Side-chain replacements in an antibody Fv directed at a VOC family protein

The binder covers a surface formed mainly by β-strands on a VOC family protein from Bacteroidota. Phenylalanine, methionine, isoleucine and valine side chains lie along these strands, with polar and acidic residues among them and in neighboring loops. All structures and binding outcomes described here are computed, and none is measured.

Target sequence: MSTRLLPTLSVRRGKEAVDFYKKAFNAFEIMMVADPEGNIVAELAIDEVHFIVADEAPDYGNYSPESLSGTTIRMGLEVDDPDGVAAQAVASGAQEVYPVADQSYGYRLGCIEDPFGHRWEIFKKLQ

Starting Fv: VH: EVQLQQFGAELVKPGASVKISCKASGYDFTESFMDWVKQSHGKSLEWIGDIIIVMDEIVYNQKFKGKATLTVDKSSSTAYMELRSLTSEDTAIYYCARSKNGNLDHWGQGTSVTVSS VL: DIVMTQSPSSLSVSAGEKVTMSCKSSQSSGLGEWLDLFLAWYQQKPGQPPKLLISGVSTRESGVPDRFTGSGSGTDFTLTISSVQAEDLAVYYCQNPFRRSGTFGAGTKLELK

This is the structural model for those sequences.
Amino acid sequence: MSTRLLPTLSVRRGKEAVDFYKKAFNAFEIMMVADPEGNIVAELAIDEVHFIVADEAPDYGNYSPESLSGTTIRMGLEVDDPDGVAAQAVASGAQEVYPVADQSYGYRLGCIEDPFGHRWEIFKKLQ
Amino acid sequence: EVQLQQFGAELVKPGASVKISCKASGYDFTESFMDWVKQSHGKSLEWIGDIIIVMDEIVYNQKFKGKATLTVDKSSSTAYMELRSLTSEDTAIYYCARSKNGNLDHWGQGTSVTVSS
Amino acid sequence: DIVMTQSPSSLSVSAGEKVTMSCKSSQSSGLGEWLDLFLAWYQQKPGQPPKLLISGVSTRESGVPDRFTGSGSGTDFTLTISSVQAEDLAVYYCQNPFRRSGTFGAGTKLELK
């Protein structure tokens, strides 16, 4: 394999965010380290998909959605059961932005917003 | 207590393969990574690769792709590394090590592989 | 690829002396503020496997004496032994395990005069 994408999700309350992603998406914690102030960086995996969660670092220009009152990226998560995954995320503390439904462009897709302000489009392709 | 058991020596001929083992005990084998490290006599440590055991996800150092194959047997808590097409450059001590948060916190005693011409 | 450069390659000191050894990466990880904090130091005594000494730049592992101190940031890291003991004769390796790259430095050999 040559090229892979590894996004870093900046958040406030990094430890809580890691706990949320483990509960909401059954994420596996690859590693997590903390500085003396308790700021964390962690690598997580949902099945074979990896991403990083880190406390925001404004001095490096890395802001959370809470600090920006919005986000610039929506995370598309293709799963076998978008209804179940979205429901588990909401039960874990996410907010439904719009429900999982069959869309005219050929996906069963919905959107949740996690407690840290990141948005996740949870979907599968329709046959 | 965490233990990683390796056997001490393998003498093999050029062109052959060798499969060395690392039996883990004293912890939950599936909740950690197993790493392999090469050390030629009087030389530095070279990271070969690791496996996230619960996910069966293997990453190799590019230098060792095609040379090393990492496998595990979860039922016996044993990790294996096979080295193929052996040459004199493969003569070294090979360590297994458990990793946690990227740190190799427990090491086996190493298996000395000697490739005689 | 990130290259870890250790210096000096060897040190010869008397017991009780303070030593400092360096580990430099060829570049920072490029992911910013926290990812350079993964640096580890390993001690390898003659005839033994390596032993994890310091993780997270500065965190001593259980059983590691207070005389061992890790420090640094960015691309520049140091290991200091405040008062060298005979049992500290070893080769010391640094490693940055980020992204499961596993790159080790070439080591610094500590000898007693």

Numbering is sequential along each chain and follows no antibody scheme. Binder residues are marked heavy or light. Each candidate is made from, and compared with, the reference, meaning the best design so far.

Were the starting Fv to take on heavy p.Phe33Thr with light p.Leu31Met, p.Phe98Tyr and p.Arg99Lys, the predicted result would be weaker binding. In the reference, heavy Phe33 rests against target Ile30, light Leu31 and Phe98 graze target Ile52, and light Arg99 just reaches target Leu6. Threonine offers much less nonpolar surface than phenylalanine, but the candidate cannot be placed reliably on the target, so the cause is unresolved.

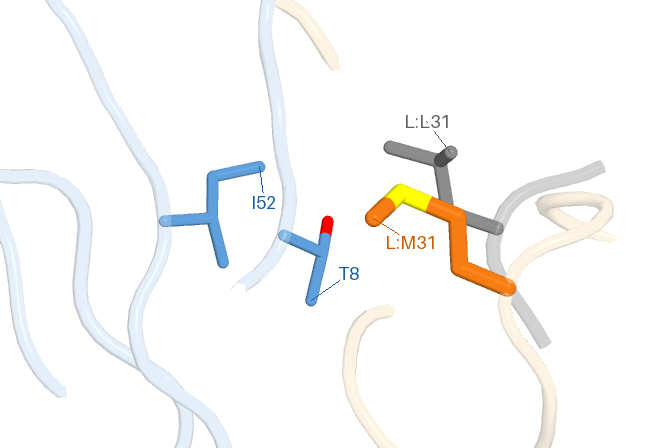
Light p.Leu31Met near target Thr8 and Ile52, with the old side chain gray, the new one orange and target residues blue. In every panel, a dashed line is a polar contact in that particular model; a bond that most other predictions lack is treated as absent in the text.

Combining heavy p.Met55Ile with light p.Glu33Ser, p.Trp34Tyr and p.Leu35Met compromises predicted affinity. Heavy Met55 originally meets target Phe28 and Ala45. In CDR-L1, light Glu33 hydrogen-bonds to target Asn62, light Leu35 touches target Val41, and light Trp34 lies against target Asp35, Asn39 and Val41 while bonding to the backbone of target Asp55. The smaller serine and tyrosine may not reproduce these interactions, although no dependable model of the new complex shows this.

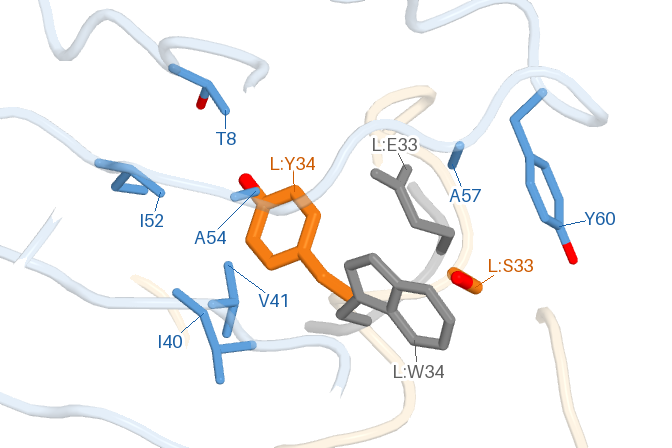
Light p.Trp34Tyr and p.Glu33Ser, with target residues including Val41, Ala57 and Tyr60.

With heavy p.Phe33Arg, p.Met55Trp and p.Asn101Leu and light p.Glu33Met, the modelled hold on the target loosens. The new binding geometry is uncertain. Arginine brings charge toward target Ile30 and tryptophan adds bulk near target Phe28, while leucine and methionine lack the polar groups likely needed for hydrogen bonds to the target Met32 backbone and target Asn62, respectively. Any of these could contribute.

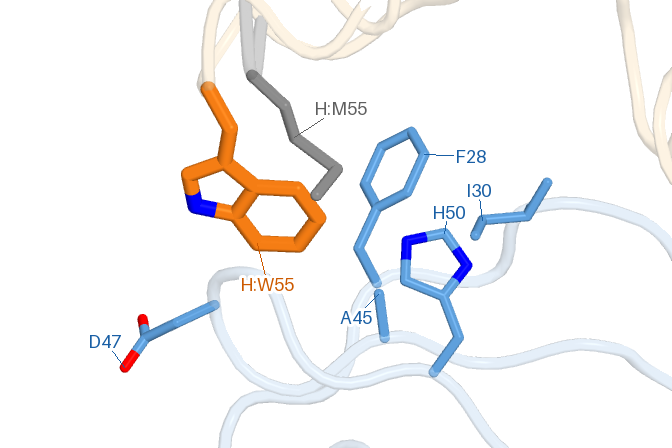
Heavy p.Met55Trp among target Phe28, Ile30, Ala45, Asp47 and His50.

Once heavy p.Phe33Tyr and light p.Leu35Gly are made, the binder is expected to grip more loosely than the reference. Tyrosine adds a hydroxyl to the ring that meets target Ile30. Glycine removes the side chain touching target Val41 and may make CDR-L1 more flexible. Without a trustworthy structure, these possibilities cannot be separated.

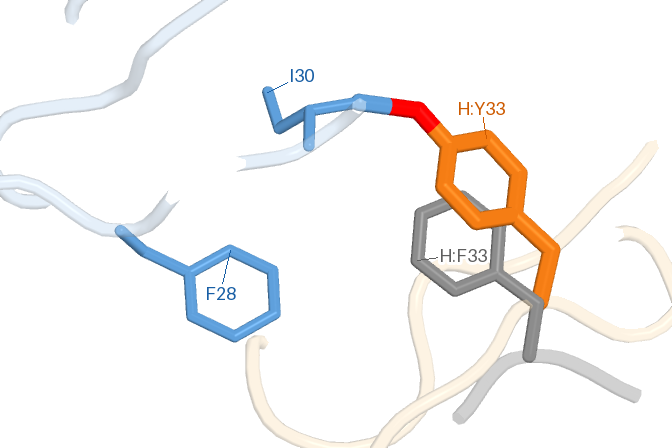
Heavy p.Phe33Tyr beside target Phe28 and Ile30.

Were the binder to adopt heavy p.Phe33Gln, p.Glu57Ser and p.Asn101Pro with light p.Phe38Trp, the computed result would be a loss of binding strength. In the reference, heavy Glu57 hydrogen-bonds to target His50, and light Phe38 covers target Met31, Val33 and Val41. Serine may be too short and tryptophan too large for these roles, and proline constrains the CDR-H3 backbone. The new contacts are undetermined, and the starting Fv remains the reference.

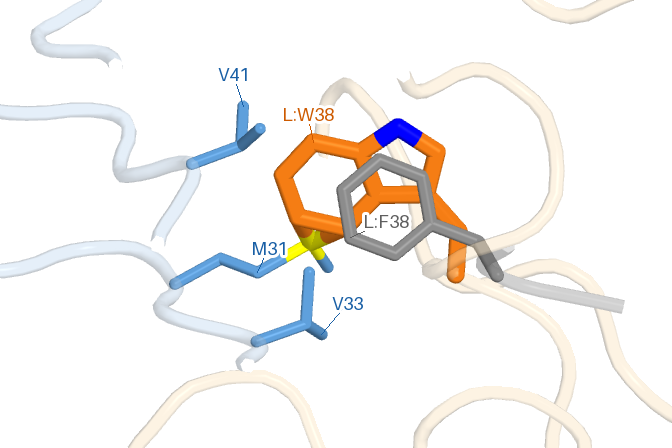
Light p.Phe38Trp with target Met31, Val33 and Val41.

The combination of heavy p.Phe33Leu and p.Met55Leu with light p.Glu33Gln and p.Thr59Lys boosts predicted affinity and becomes the reference. Heavy position 33 shifts from target Ile30 to Phe28, and heavy position 55 from target Phe28 and Ala45 to Asp47. Light Gln33 retains contact with target Tyr60 but not Ala57 or Asn62, and light Lys59 has no persistent partner. Heavy Asn101 also loses its contacts with target Met31 and Met32. Both leucines preserve nonpolar character, but the contacts do not explain the gain.

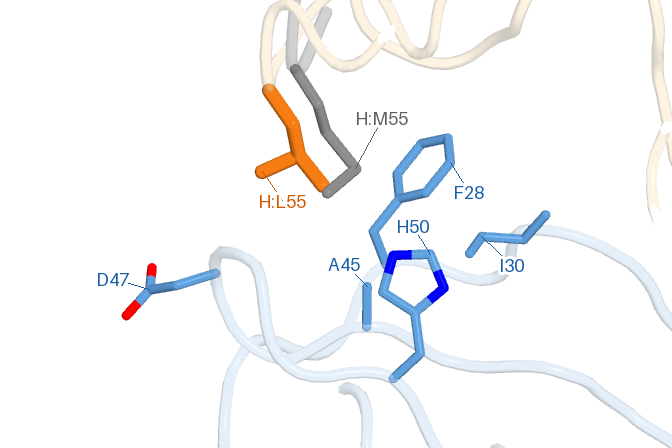
Heavy p.Met55Leu among target Phe28, Ile30, Ala45, Asp47 and His50.

With heavy p.Val54Lys and p.Gly102Ala, the predicted hold tightens, and both replacements are carried forward. Lysine lies against target Phe28 as valine does, plausibly through its methylene groups. Alanine settles against target Met31, whereas glycine only skims target Ile30 and Met31. The added methyl may fill a small gap, though neither replacement is tested alone.

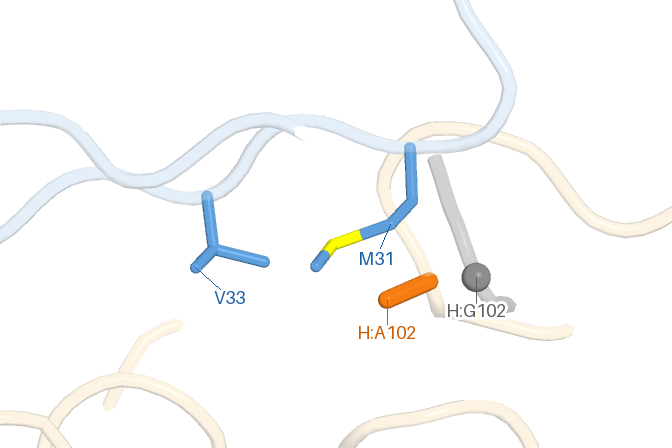
Heavy p.Gly102Ala beside target Met31 and Val33.

Once heavy p.Ile52Val is made, the binder is predicted to grip about as tightly as the reference. Both side chains contact target Phe28 and Ile30, suggesting that the extra carbon of isoleucine matters little here. The reference keeps isoleucine.

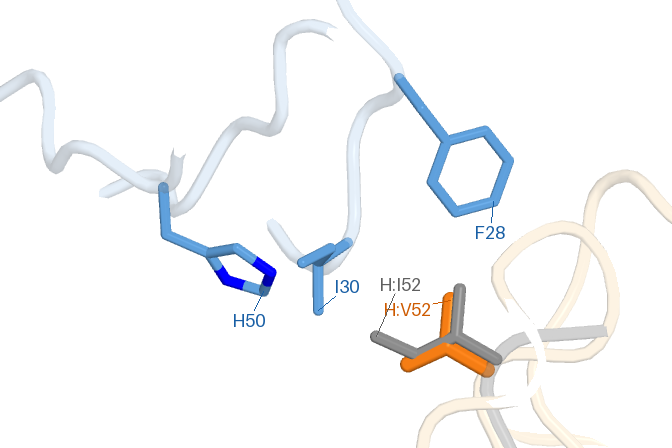
Heavy p.Ile52Val with target Phe28, Ile30 and His50.

Were the binder to take on heavy p.Ser32Thr, p.Leu55Ile and p.Glu57Leu with light p.Leu37Met, the result would be a large predicted loss of binding. Heavy Ser32 and Leu55 touch the target only lightly in the current reference, whereas light Leu37 sits against target Val33, Asp35 and Val41. A leucine side chain cannot replace the hydrogen bond from heavy Glu57 to target His50. That loss and altered packing at light position 37 are plausible causes, but the candidate has no reliable bound arrangement.

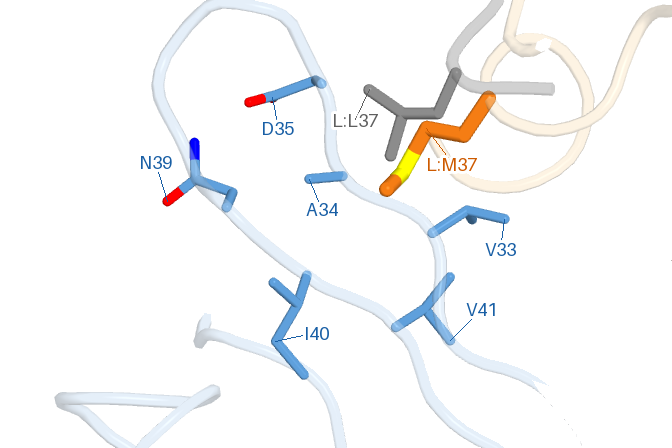
Light p.Leu37Met, with target residues including Val33, Asp35 and Val41.

The light p.Arg99Phe replacement raises computed affinity and is retained. Arginine only brushes target Leu6 and Ile52, whereas phenylalanine packs against the latter. Elsewhere, heavy Glu57 gains packing with target His50, and light Trp34 with target Thr8. The gain belongs to this single replacement, probably because an uncharged ring suits the aliphatic surface facing CDR-L3.

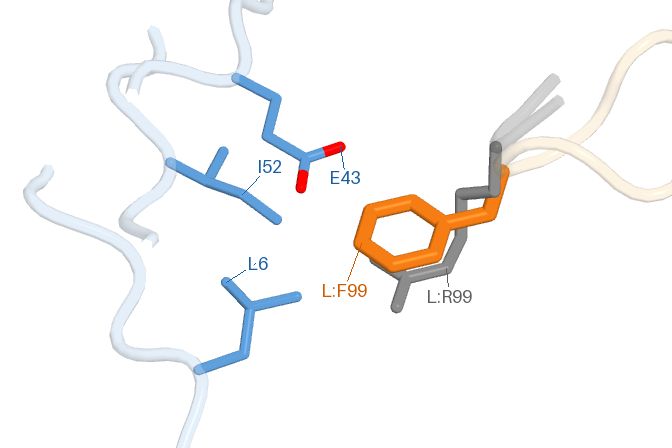
Light p.Arg99Phe near target Leu6, Glu43 and Ile52.

With heavy p.Thr30Arg and p.Asn101His and light p.Leu37Gln and p.Phe38Leu, the modelled hold loosens sharply. Heavy position 30 stays marginal, and heavy position 101 trades packing against target Met32 for a hydrogen bond to its backbone. Light Gln37 gives up target Val33 and Asp35, while light Leu38 keeps target Val33 but loses Met31 and Val41. The contact of light Trp34 with target Thr8 also disappears, as does a hydrogen bond that light Gln33 makes to target Asn62 in this reference. Poorer coverage of the nonpolar strands is a likely contributor.

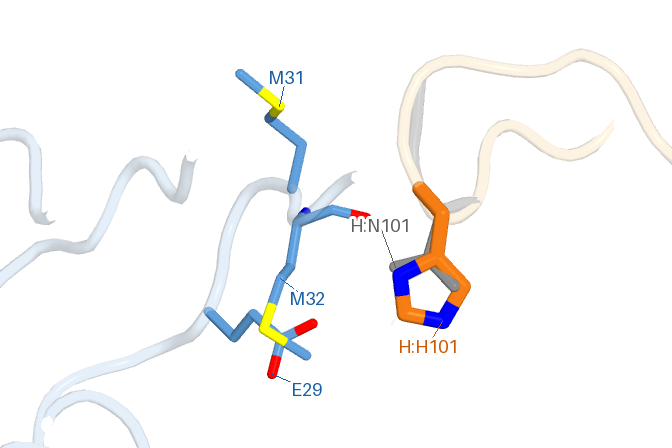
Heavy p.Asn101His beside target Glu29, Met31 and Met32.

Once heavy p.Asp28Thr and p.Asn103Val and light p.Gly32Asn and p.Phe98Tyr are made, the binder is expected to grip more tightly than the reference, which it replaces. None of these positions contacts the target consistently, before or after. An effect on loop conformation is possible, but the contacts offer no explanation.

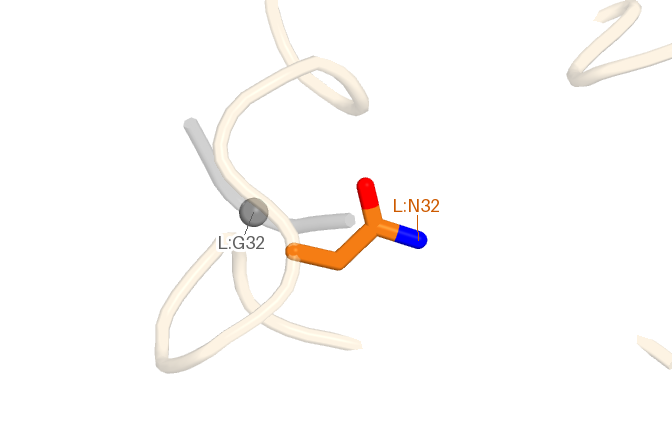
Light p.Gly32Asn, with no target residue close enough to be drawn.

Were the binder to adopt heavy p.Leu55Gln and p.Ala102Ser with light p.Phe38Ile and p.Ser58His, predicted binding would fall steeply. Heavy Gln55 replaces glancing contacts with a hydrogen bond to the target Asp47 backbone, and heavy Leu33 gains packing against target Phe28. Heavy Ser102 and light His58 only graze the target. However, light Ile38 loses target Met31 and Val41, light Leu37 loses target Val33, and light Gln33 no longer bonds to target Asn62. The light-chain losses appear to outweigh the added contacts.

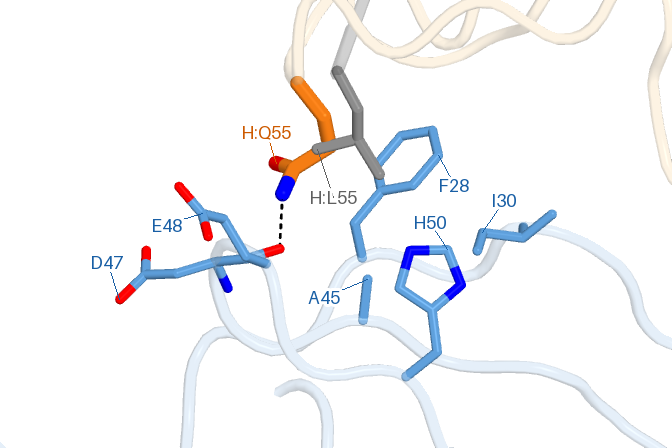
Heavy p.Leu55Gln, with target residues including Phe28, Asp47 and His50.

The light p.Ser101Thr replacement leaves predicted affinity essentially unchanged and is not kept. Neither hydroxyl-bearing residue engages the target steadily, consistent with a neutral exchange.

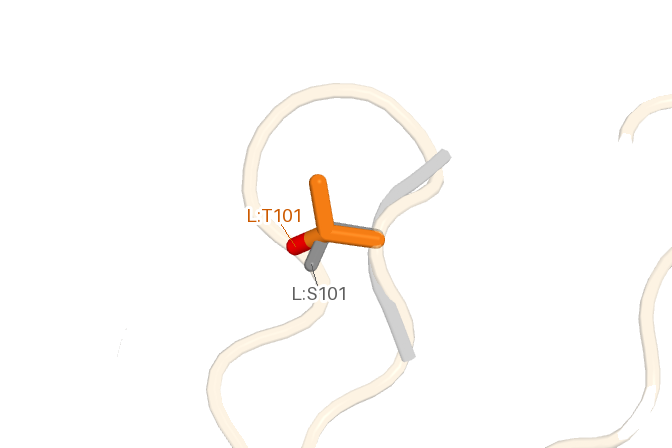
Light p.Ser101Thr, with no target residue near enough to show.

With heavy p.Lys54Met, the computed hold loosens, so lysine stays. Methionine still meets target Phe28, but the hydrogen bond between light Gln33 and target Asn62 is lost. Lysine's positive charge may favor the aromatic ring or the generally acidic target, a benefit that methionine, like the original valine, cannot supply.

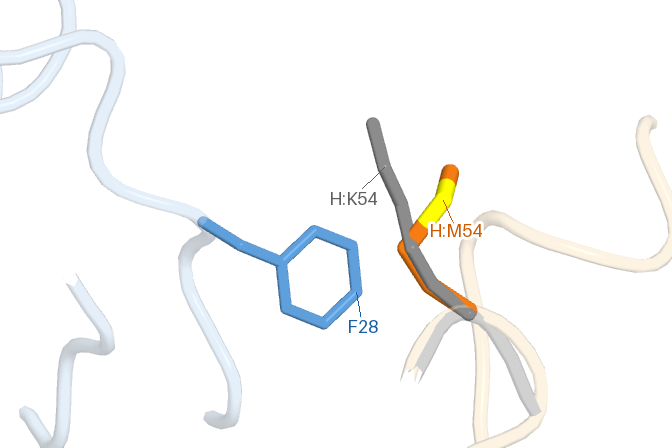
Heavy p.Lys54Met beside target Phe28.

Once light p.Pro97Asn is made, the binder is predicted to grip more tightly, and this candidate becomes the reference. Neither residue has a lasting target contact, so the effect seems indirect. Removing proline's backbone constraint may let CDR-L3 position the nearby light Phe99 more favorably.

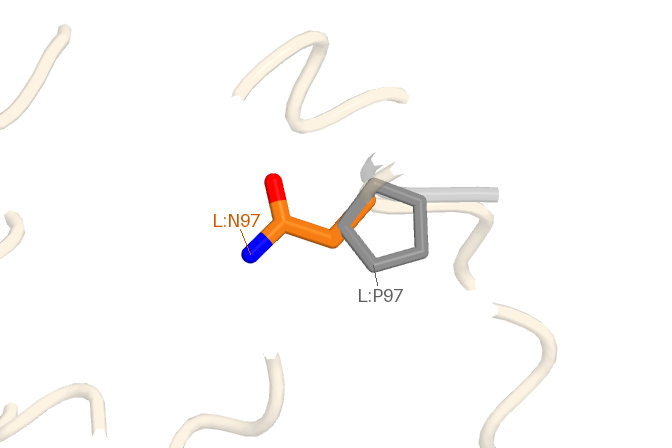
Light p.Pro97Asn, with no target residue within drawing range.

Were the binder to take on heavy p.Glu31Asn and p.Lys54Arg with light p.Gln33Ser and p.Phe38Tyr, the predicted result would be a large loss of binding. The heavy positions keep their relation to target Phe28, with Asn31 skimming it and Arg54 resting against it. Light Ser33 retains target Tyr60 but loses the bond to target Asn62, perhaps for lack of reach. Light Tyr38 keeps target Met31 and Val33 but loses Val41, and light Phe99 loses a contact with target Met31. A hydroxyl may fit this nonpolar patch poorly, although its effect is not isolated.

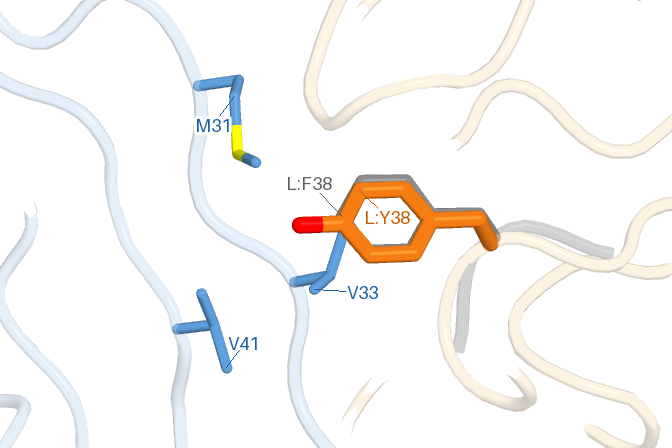
Light p.Phe38Tyr with target Met31, Val33 and Val41.

The best design is the reference established by light p.Pro97Asn. It is predicted to bind far better than the starting Fv, and its interface is modelled with confidence. It carries heavy p.Asp28Thr, p.Phe33Leu, p.Val54Lys, p.Met55Leu, p.Gly102Ala and p.Asn103Val, together with light p.Gly32Asn, p.Glu33Gln, p.Thr59Lys, p.Pro97Asn, p.Phe98Tyr and p.Arg99Phe.

Final Fv: VH: EVQLQQFGAELVKPGASVKISCKASGYTFTESLMDWVKQSHGKSLEWIGDIIIKLDEIVYNQKFKGKATLTVDKSSSTAYMELRSLTSEDTAIYYCARSKNAVLDHWGQGTSVTVSS VL: DIVMTQSPSSLSVSAGEKVTMSCKSSQSSGLNQWLDLFLAWYQQKPGQPPKLLISGVSKRESGVPDRFTGSGSGTDFTLTISSVQAEDLAVYYCQNNYFRSGTFGAGTKLELK

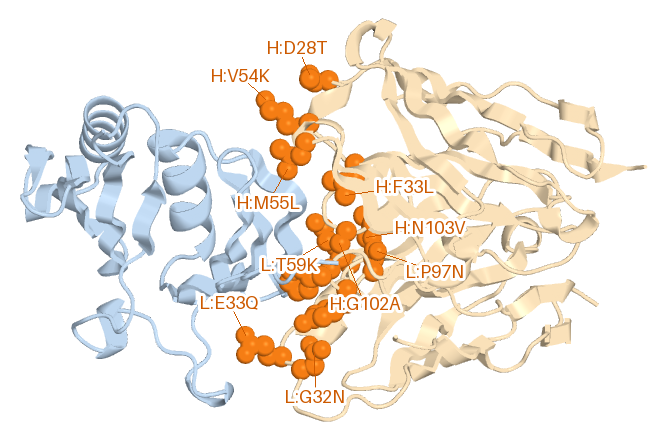
The final complex, with the target pale blue, the binder pale orange and side chains that differ from the start as orange spheres.

The predictions favor nonpolar coverage of the target's strands. On the light chain, this means Phe38 over target Met31, Val33 and Val41, Leu37 against target Val33 and Asp35, Trp34 against target Thr8, Val41 and Ala54, and Phe99 against target Met31 and Ile52. On the heavy chain, position 52 accepts isoleucine or valine against target Phe28 and Ile30, Lys54 lies on target Phe28, and Asn101 meets target Met32. Longer polar side chains supply hydrogen bonds, from heavy Glu57 to target His50 and from light Gln33 to target Asn62.

In single replacements, the predictions favor phenylalanine over arginine at light 99, asparagine over proline at light 97, and lysine over methionine at heavy 54. They disfavor candidates that replace light Phe38, Leu37 or Trp34, alter heavy Glu57 or Asn101, or shorten light position 33 to serine. These cautions rest on combined replacements, and the most consistent concerns light Phe38, where larger, smaller and hydroxylated substitutes all accompany weaker predicted binding.